Reading a nanobody interface with a DUF982 protein, mutant by mutant

The target, a DUF982 domain-containing protein from an unclassified Mesorhizobium (possibly just one domain of it): MTPAIEKTTLGAIVGIGLQMPDGSPVRLVDAAKVCWVVWPACIDDQAAVYLNEAEALYDLDRQIERETE

The starting nanobody, numbered sequentially and not by an antibody scheme: DVQLVESGGGLVQAGGSLRVSCAASGRTSSILSMGWFRQAPGKEREFVAAIRLYIRRTYYADSVKGRFTISRDSAKNTVYLQMNSLKPEDTAVYYCAAESIYSPGDVRNPSNYDYWGQGTQVTVSS

The nanobody sits against a target helix that mixes greasy residues (Leu57, Tyr58, Leu60, Ile64) with polar ones (Asp61, Arg62, Glu65, Thr68), and also reaches the target's Thr2 and Ile5. All structures and all verdicts on binding here are computed, not measured. Each mutant is built on, and compared with, the parent sequence, meaning the best design so far.

The first mutant changes leucine 32 to phenylalanine in CDR1, where the leucine rests on the target's Leu60. When you put this into the binder, predicted affinity falls. No reliable bound structure emerges, perhaps because a rigid ring fits poorly in the leucine's space.

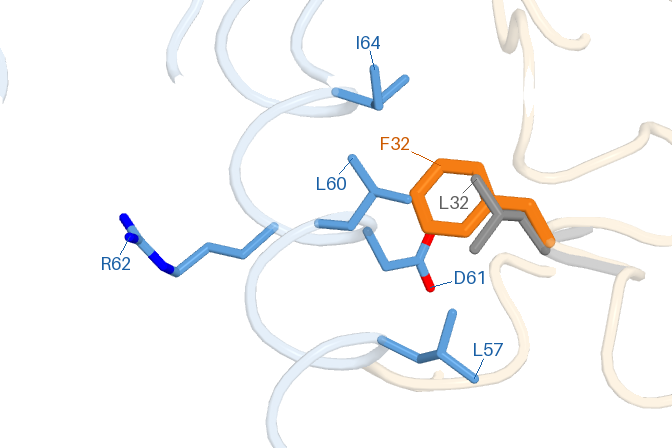
Leucine 32 to phenylalanine, overlaid on the parent's pose near Leu60 and Asp61, with the old side chain gray, the new one orange and target residues blue. Dashes in these pictures mark polar contacts in a single prediction; a bond that most other predictions lack is treated as absent in the text.

In CDR3, Asp106 lies against the target's Thr68. The binder with aspartate 106 to asparagine is predicted to outbind the parent. Asn106 hydrogen bonds to the Thr68 backbone and to Glu69, the target's last residue. Glu69 also gains a salt bridge from the binder's Arg52, packing from Tyr59 and a backbone hydrogen bond from Val107. Replacing a negative charge with a hydrogen bond donor probably lets this acidic tail settle in. The change is kept.

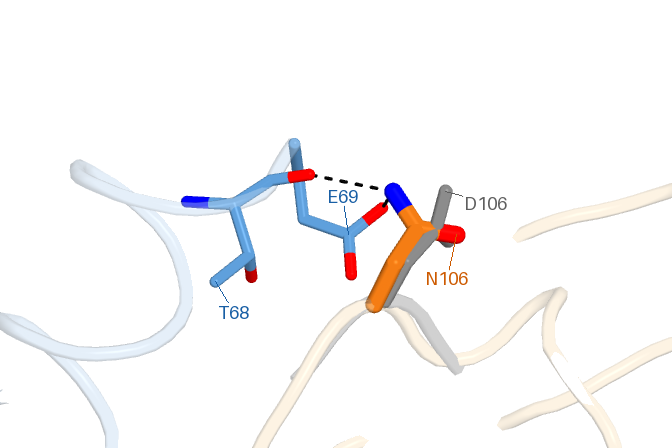
Aspartate 106 to asparagine, with the target's Thr68 and Glu69.

Next comes asparagine 106 to histidine, replacing the amide that bonds to Thr68 and Glu69. Predicted binding suffers badly, and the complex cannot be modelled with confidence. Histidine can donate hydrogen bonds too, but its larger ring likely presents them in the wrong places.

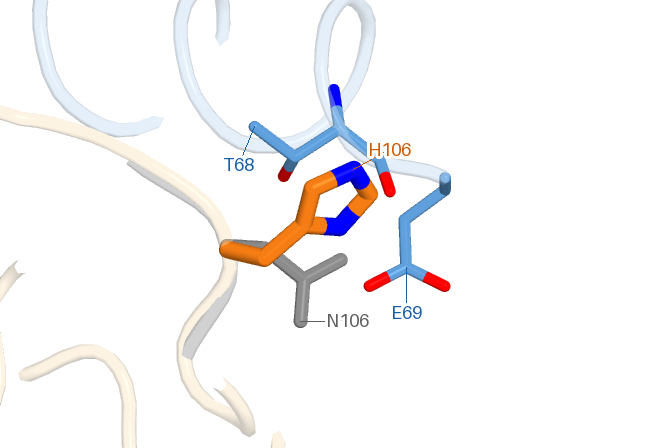
Asparagine 106 to histidine, with the target's Thr68 and Glu69.

Tyr59 in CDR2 leans on the target's Glu69. When you change tyrosine 59 to phenylalanine, predicted affinity drops sharply, with no dependable pose. Only the hydroxyl is missing, which suggests that a polar tip matters beside the glutamate, although the parent's contacts show no hydrogen bond to account for it.

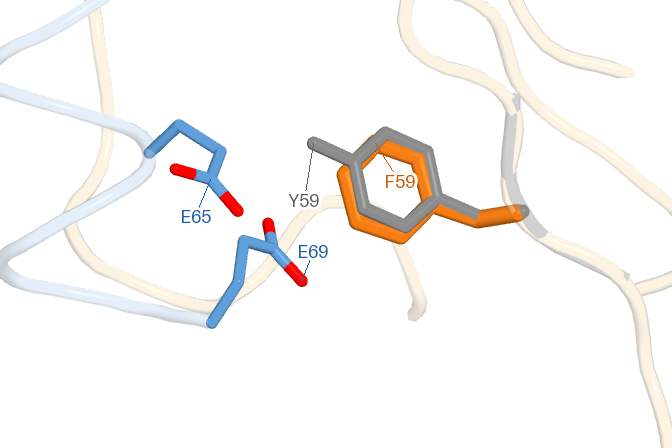
Tyrosine 59 to phenylalanine, overlaid on the parent's pose near the target's Glu65 and Glu69.

Val107 in CDR3 holds the target's Glu69 through its backbone alone. The binder with valine 107 to threonine outperforms the parent in the prediction. Thr107 keeps that bond, adds a side-chain hydrogen bond and packs against Glu69, while the binder's Arg52 loses its hydrogen bond to Thr68. Threonine likely works by offering a hydroxyl on a valine-like shape. It joins Asn106 in the parent.

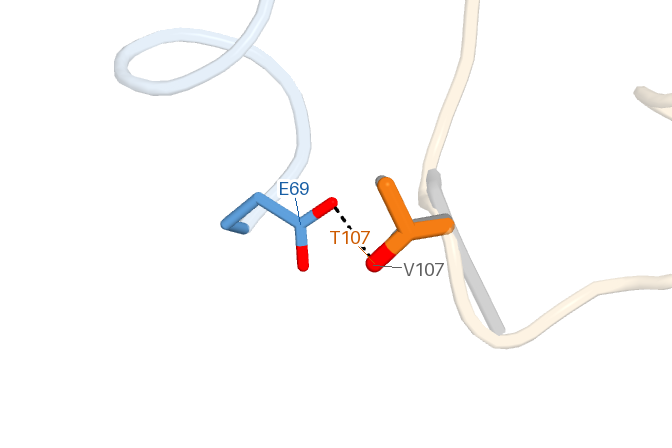
Valine 107 to threonine, with the target's Glu69.

Arg52 in CDR2 lies across the target's Asp61, Ile64 and Glu65, forming salt bridges with Asp61 and Glu69. With arginine 52 to isoleucine, computed binding deteriorates severely and no convincing complex forms. A short hydrocarbon presumably leaves those acids without their positive partner.

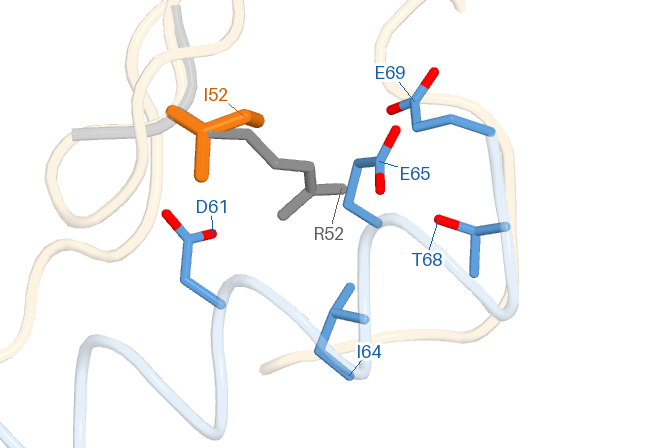
Arginine 52 to isoleucine, overlaid on the parent's pose near the target's Asp61, Ile64, Glu65 and Glu69.

The next mutant combines tyrosine 59 to aspartate with asparagine 106 to phenylalanine. Both old residues touch the target's Glu69, and Asn106 also bonds to Thr68. When you put these in, expected affinity plunges and the binder's placement becomes uncertain. Aspartate could repel Glu69, and phenylalanine cannot make the amide's bonds, but this mutant cannot apportion the blame.

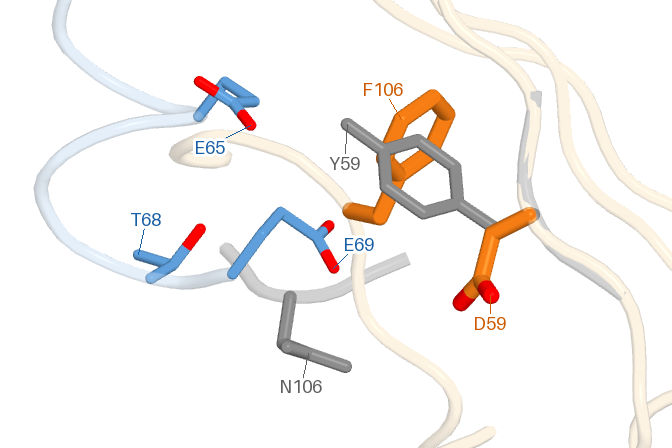
Tyrosine 59 to aspartate and asparagine 106 to phenylalanine, overlaid on the parent's pose near the target's Glu65, Thr68 and Glu69.

Ile55 in CDR2 nestles among the target's Tyr58, Asp61, Arg62 and Glu65, its backbone bonded to Asp61. The binder with isoleucine 55 to threonine is predicted to fall far short of the parent. It yields no trustworthy pose, possibly because the smaller, more polar side chain covers less of the helix.

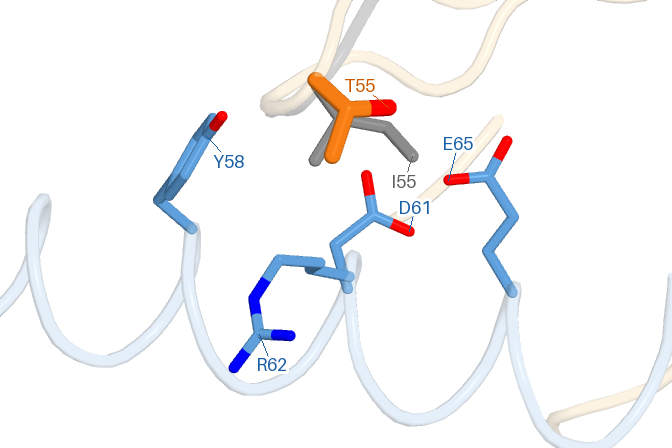
Isoleucine 55 to threonine, with the target's Tyr58, Asp61, Arg62 and Glu65.

Its neighbor Tyr54 covers the target's Leu57, Tyr58 and Asp61, and also bonds to Asp61 through its backbone. As for tyrosine 54 to methionine, modelled binding suffers heavily and the docking is unresolved. A flexible chain is probably a poor substitute for a broad, flat ring on this patch.

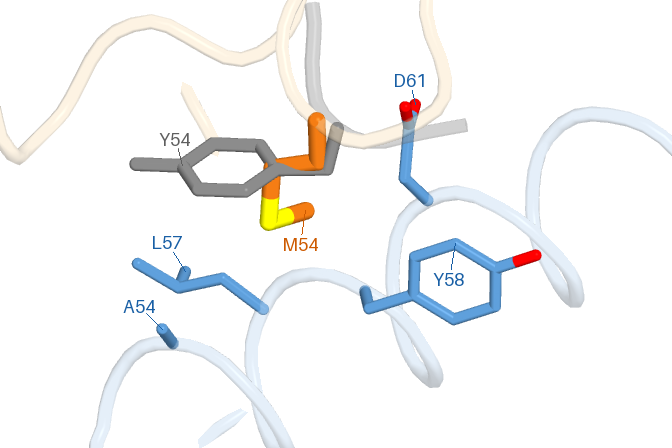
Tyrosine 54 to methionine, overlaid on the parent's pose near the target's Leu57, Tyr58 and Asp61.

Thr107 grips the target's Glu69 with both backbone and side chain. When you change threonine 107 to asparagine, predicted affinity falls steeply, without a credible bound structure. Since valine is tolerated here and threonine does better, the compact shape, branched at the beta carbon, seems to matter more than polarity alone.

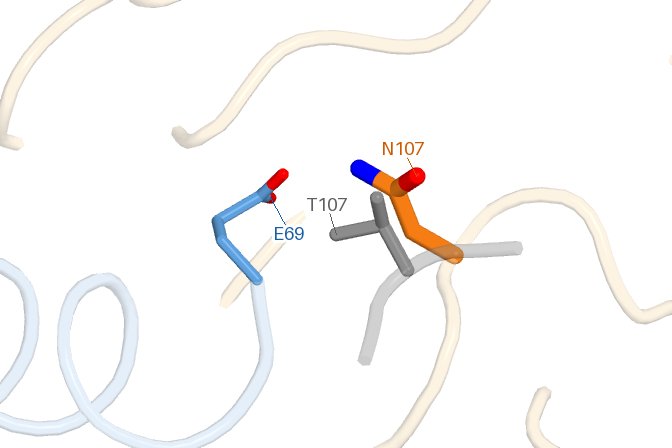
Threonine 107 to asparagine, with the target's Glu69.

Another mutant changes arginine 52 to asparagine, at the residue that bridges the target's Asp61 and Glu69. This binder is predicted to underperform the parent by a wide margin, and no pose can be trusted. Asparagine is polar, but like isoleucine it lacks the reach and charge this position appears to need.

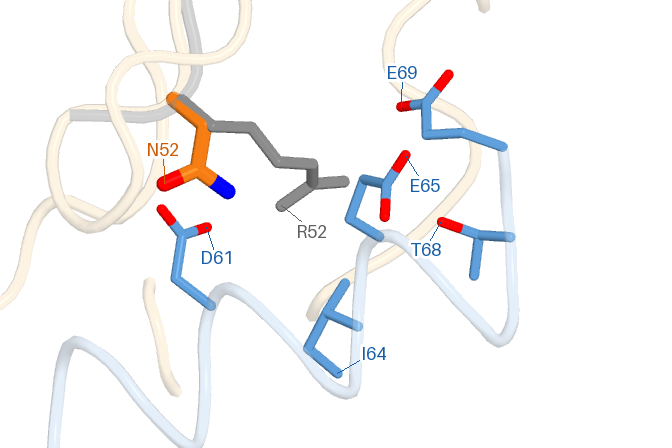
Arginine 52 to asparagine, overlaid on the parent's pose near the target's Asp61, Ile64, Glu65 and Glu69.

Now take serine 33 to alanine in CDR1 together with glutamate 99 to glutamine in CDR3. Neither old residue has a lasting contact with the target. With this pair, computed binding improves. Ala33 still makes no steady contact, Gln99 just grazes the target's Ile64, and Asn106 adds a hydrogen bond from its own backbone to Thr68. Shedding a negative charge near an acidic helix may help, but neither change is tested alone. Both carry forward.

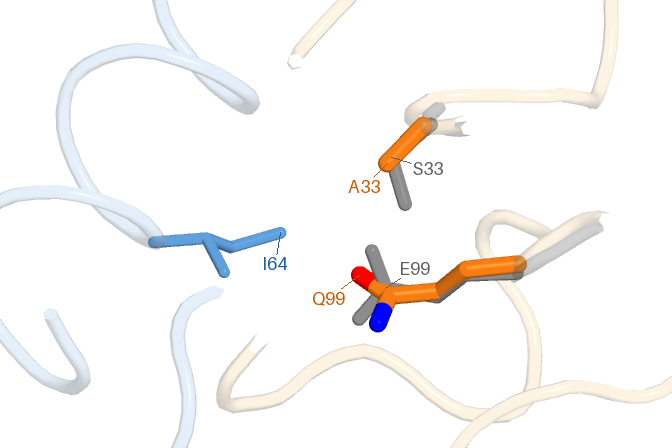
Serine 33 to alanine and glutamate 99 to glutamine, with the target's Ile64.

Isoleucine 55 to threonine comes up again on this new parent, where Ile55 still contacts the target's Tyr58, Asp61, Arg62 and Glu65. When you put it in, predicted affinity falls. This time there is a pose to inspect: Thr55 keeps its other contacts but loses Tyr58, and both it and Tyr59 gain hydrogen bonds to Glu65. Those bonds apparently do not repay the lost hydrophobic packing.

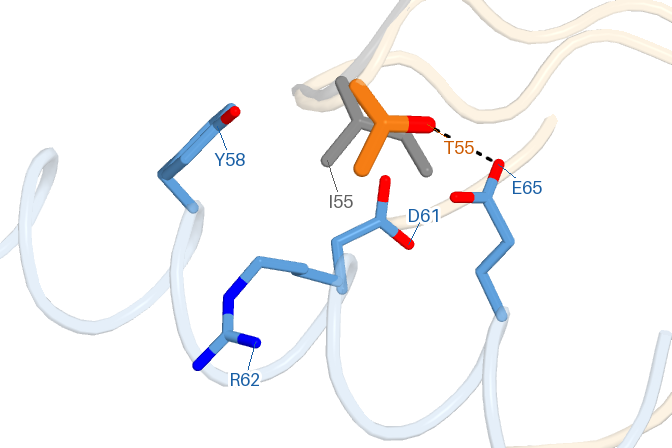
Isoleucine 55 to threonine on the updated parent, with the target's Tyr58, Asp61, Arg62 and Glu65.

Tyrosine 59 to glycine removes the side chain resting on the target's Glu69. This binder is expected to trail the parent by a long way. Gly59 has no stable contact, and Asn106 loses its hydrogen bond to Glu69 too. Together with the phenylalanine result, this suggests that the whole tyrosine helps position Glu69 for CDR3.

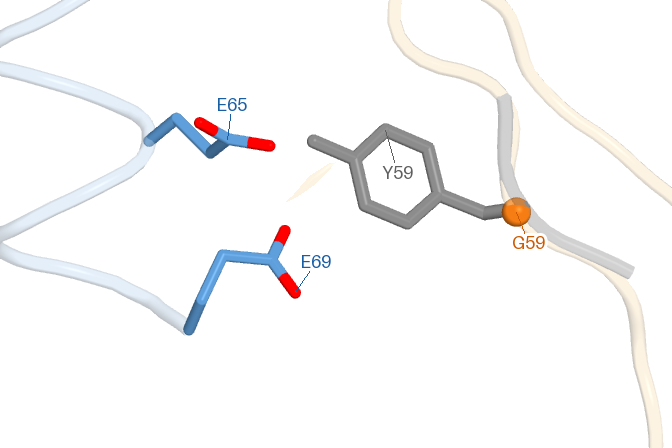
Tyrosine 59 to glycine, with the target's Glu65 and Glu69.

Arg56 in CDR2 makes no persistent contact with the target. With arginine 56 to glycine, predicted binding is essentially unaffected, and the parent stays as it is. The glycine makes none either, so this side chain seems dispensable despite its place between contacting residues.

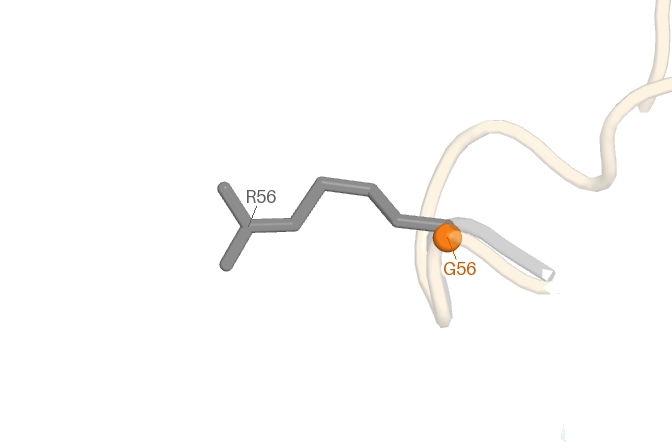
Arginine 56 to glycine, with no target residue close enough to draw.

Asp114 in CDR3 also stays clear of the target. When you change aspartate 114 to alanine, predicted affinity rises. Ala114 stays clear too, but the binder's Leu32 picks up the target's Asp61, and Ile101 shifts from Leu60 to Leu57. No direct contact explains the gain, which may reflect a repositioned loop or less negative charge. The change is kept.

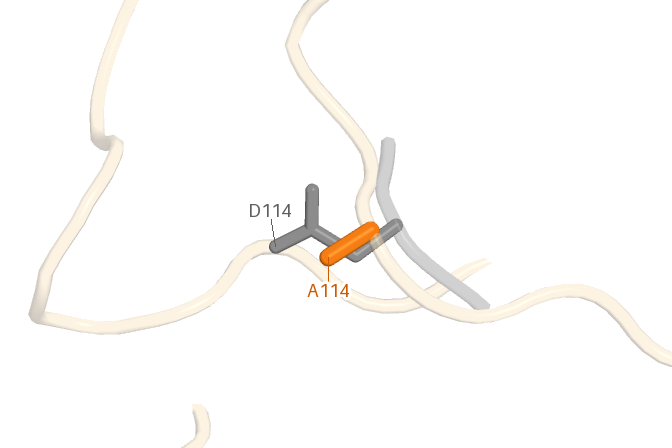
Aspartate 114 to alanine, with no target residue close enough to draw.

That mutant is the best overall, carrying Ala33, Gln99, Asn106, Thr107 and Ala114. It is predicted to bind far better than the starting nanobody, though its modelled interface is only moderately certain.

The final sequence: DVQLVESGGGLVQAGGSLRVSCAASGRTSSILAMGWFRQAPGKEREFVAAIRLYIRRTYYADSVKGRFTISRDSAKNTVYLQMNSLKPEDTAVYYCAAQSIYSPGNTRNPSNYAYWGQGTQVTVSS

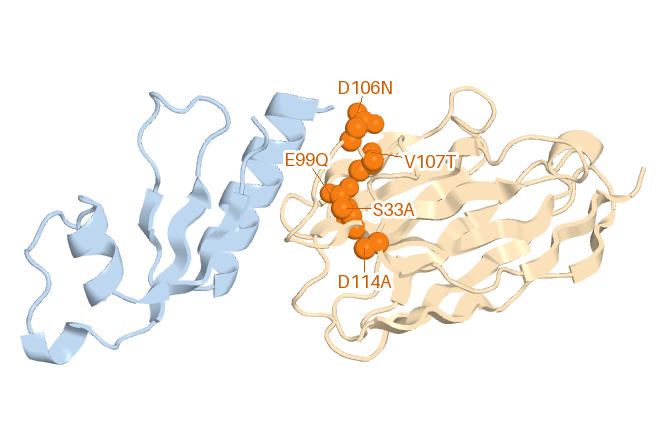
The final complex, with the target pale blue, the binder pale orange and side chains that differ from the start shown as orange spheres.

The predictions favor a binder that covers the helix's greasy patches and complements its acids. For coverage, they prefer leucine at binder position 32 against Leu60, tyrosine at 54 over Leu57 and Tyr58, and isoleucine at 55 against Tyr58. For the acids, they want a long, positive arginine at 52 between Asp61 and Glu69, with tyrosine at 59 and the small hydrogen bond donors Asn106 and Thr107 gathered around Glu69. The binder's Arg57 pairs with Glu65, and Ile101 and Pro104 add hydrophobic contacts, but none of these is tested.

The predictions discourage bulky rings at 32 or 106, shorter side chains at 52, methionine at 54, threonine at 55, loss of the hydroxyl or ring at 59, and asparagine at 107. Spare negative charge also looks worth avoiding, since every mutant that removes an acidic residue is predicted to bind better, though charge is not established as the cause.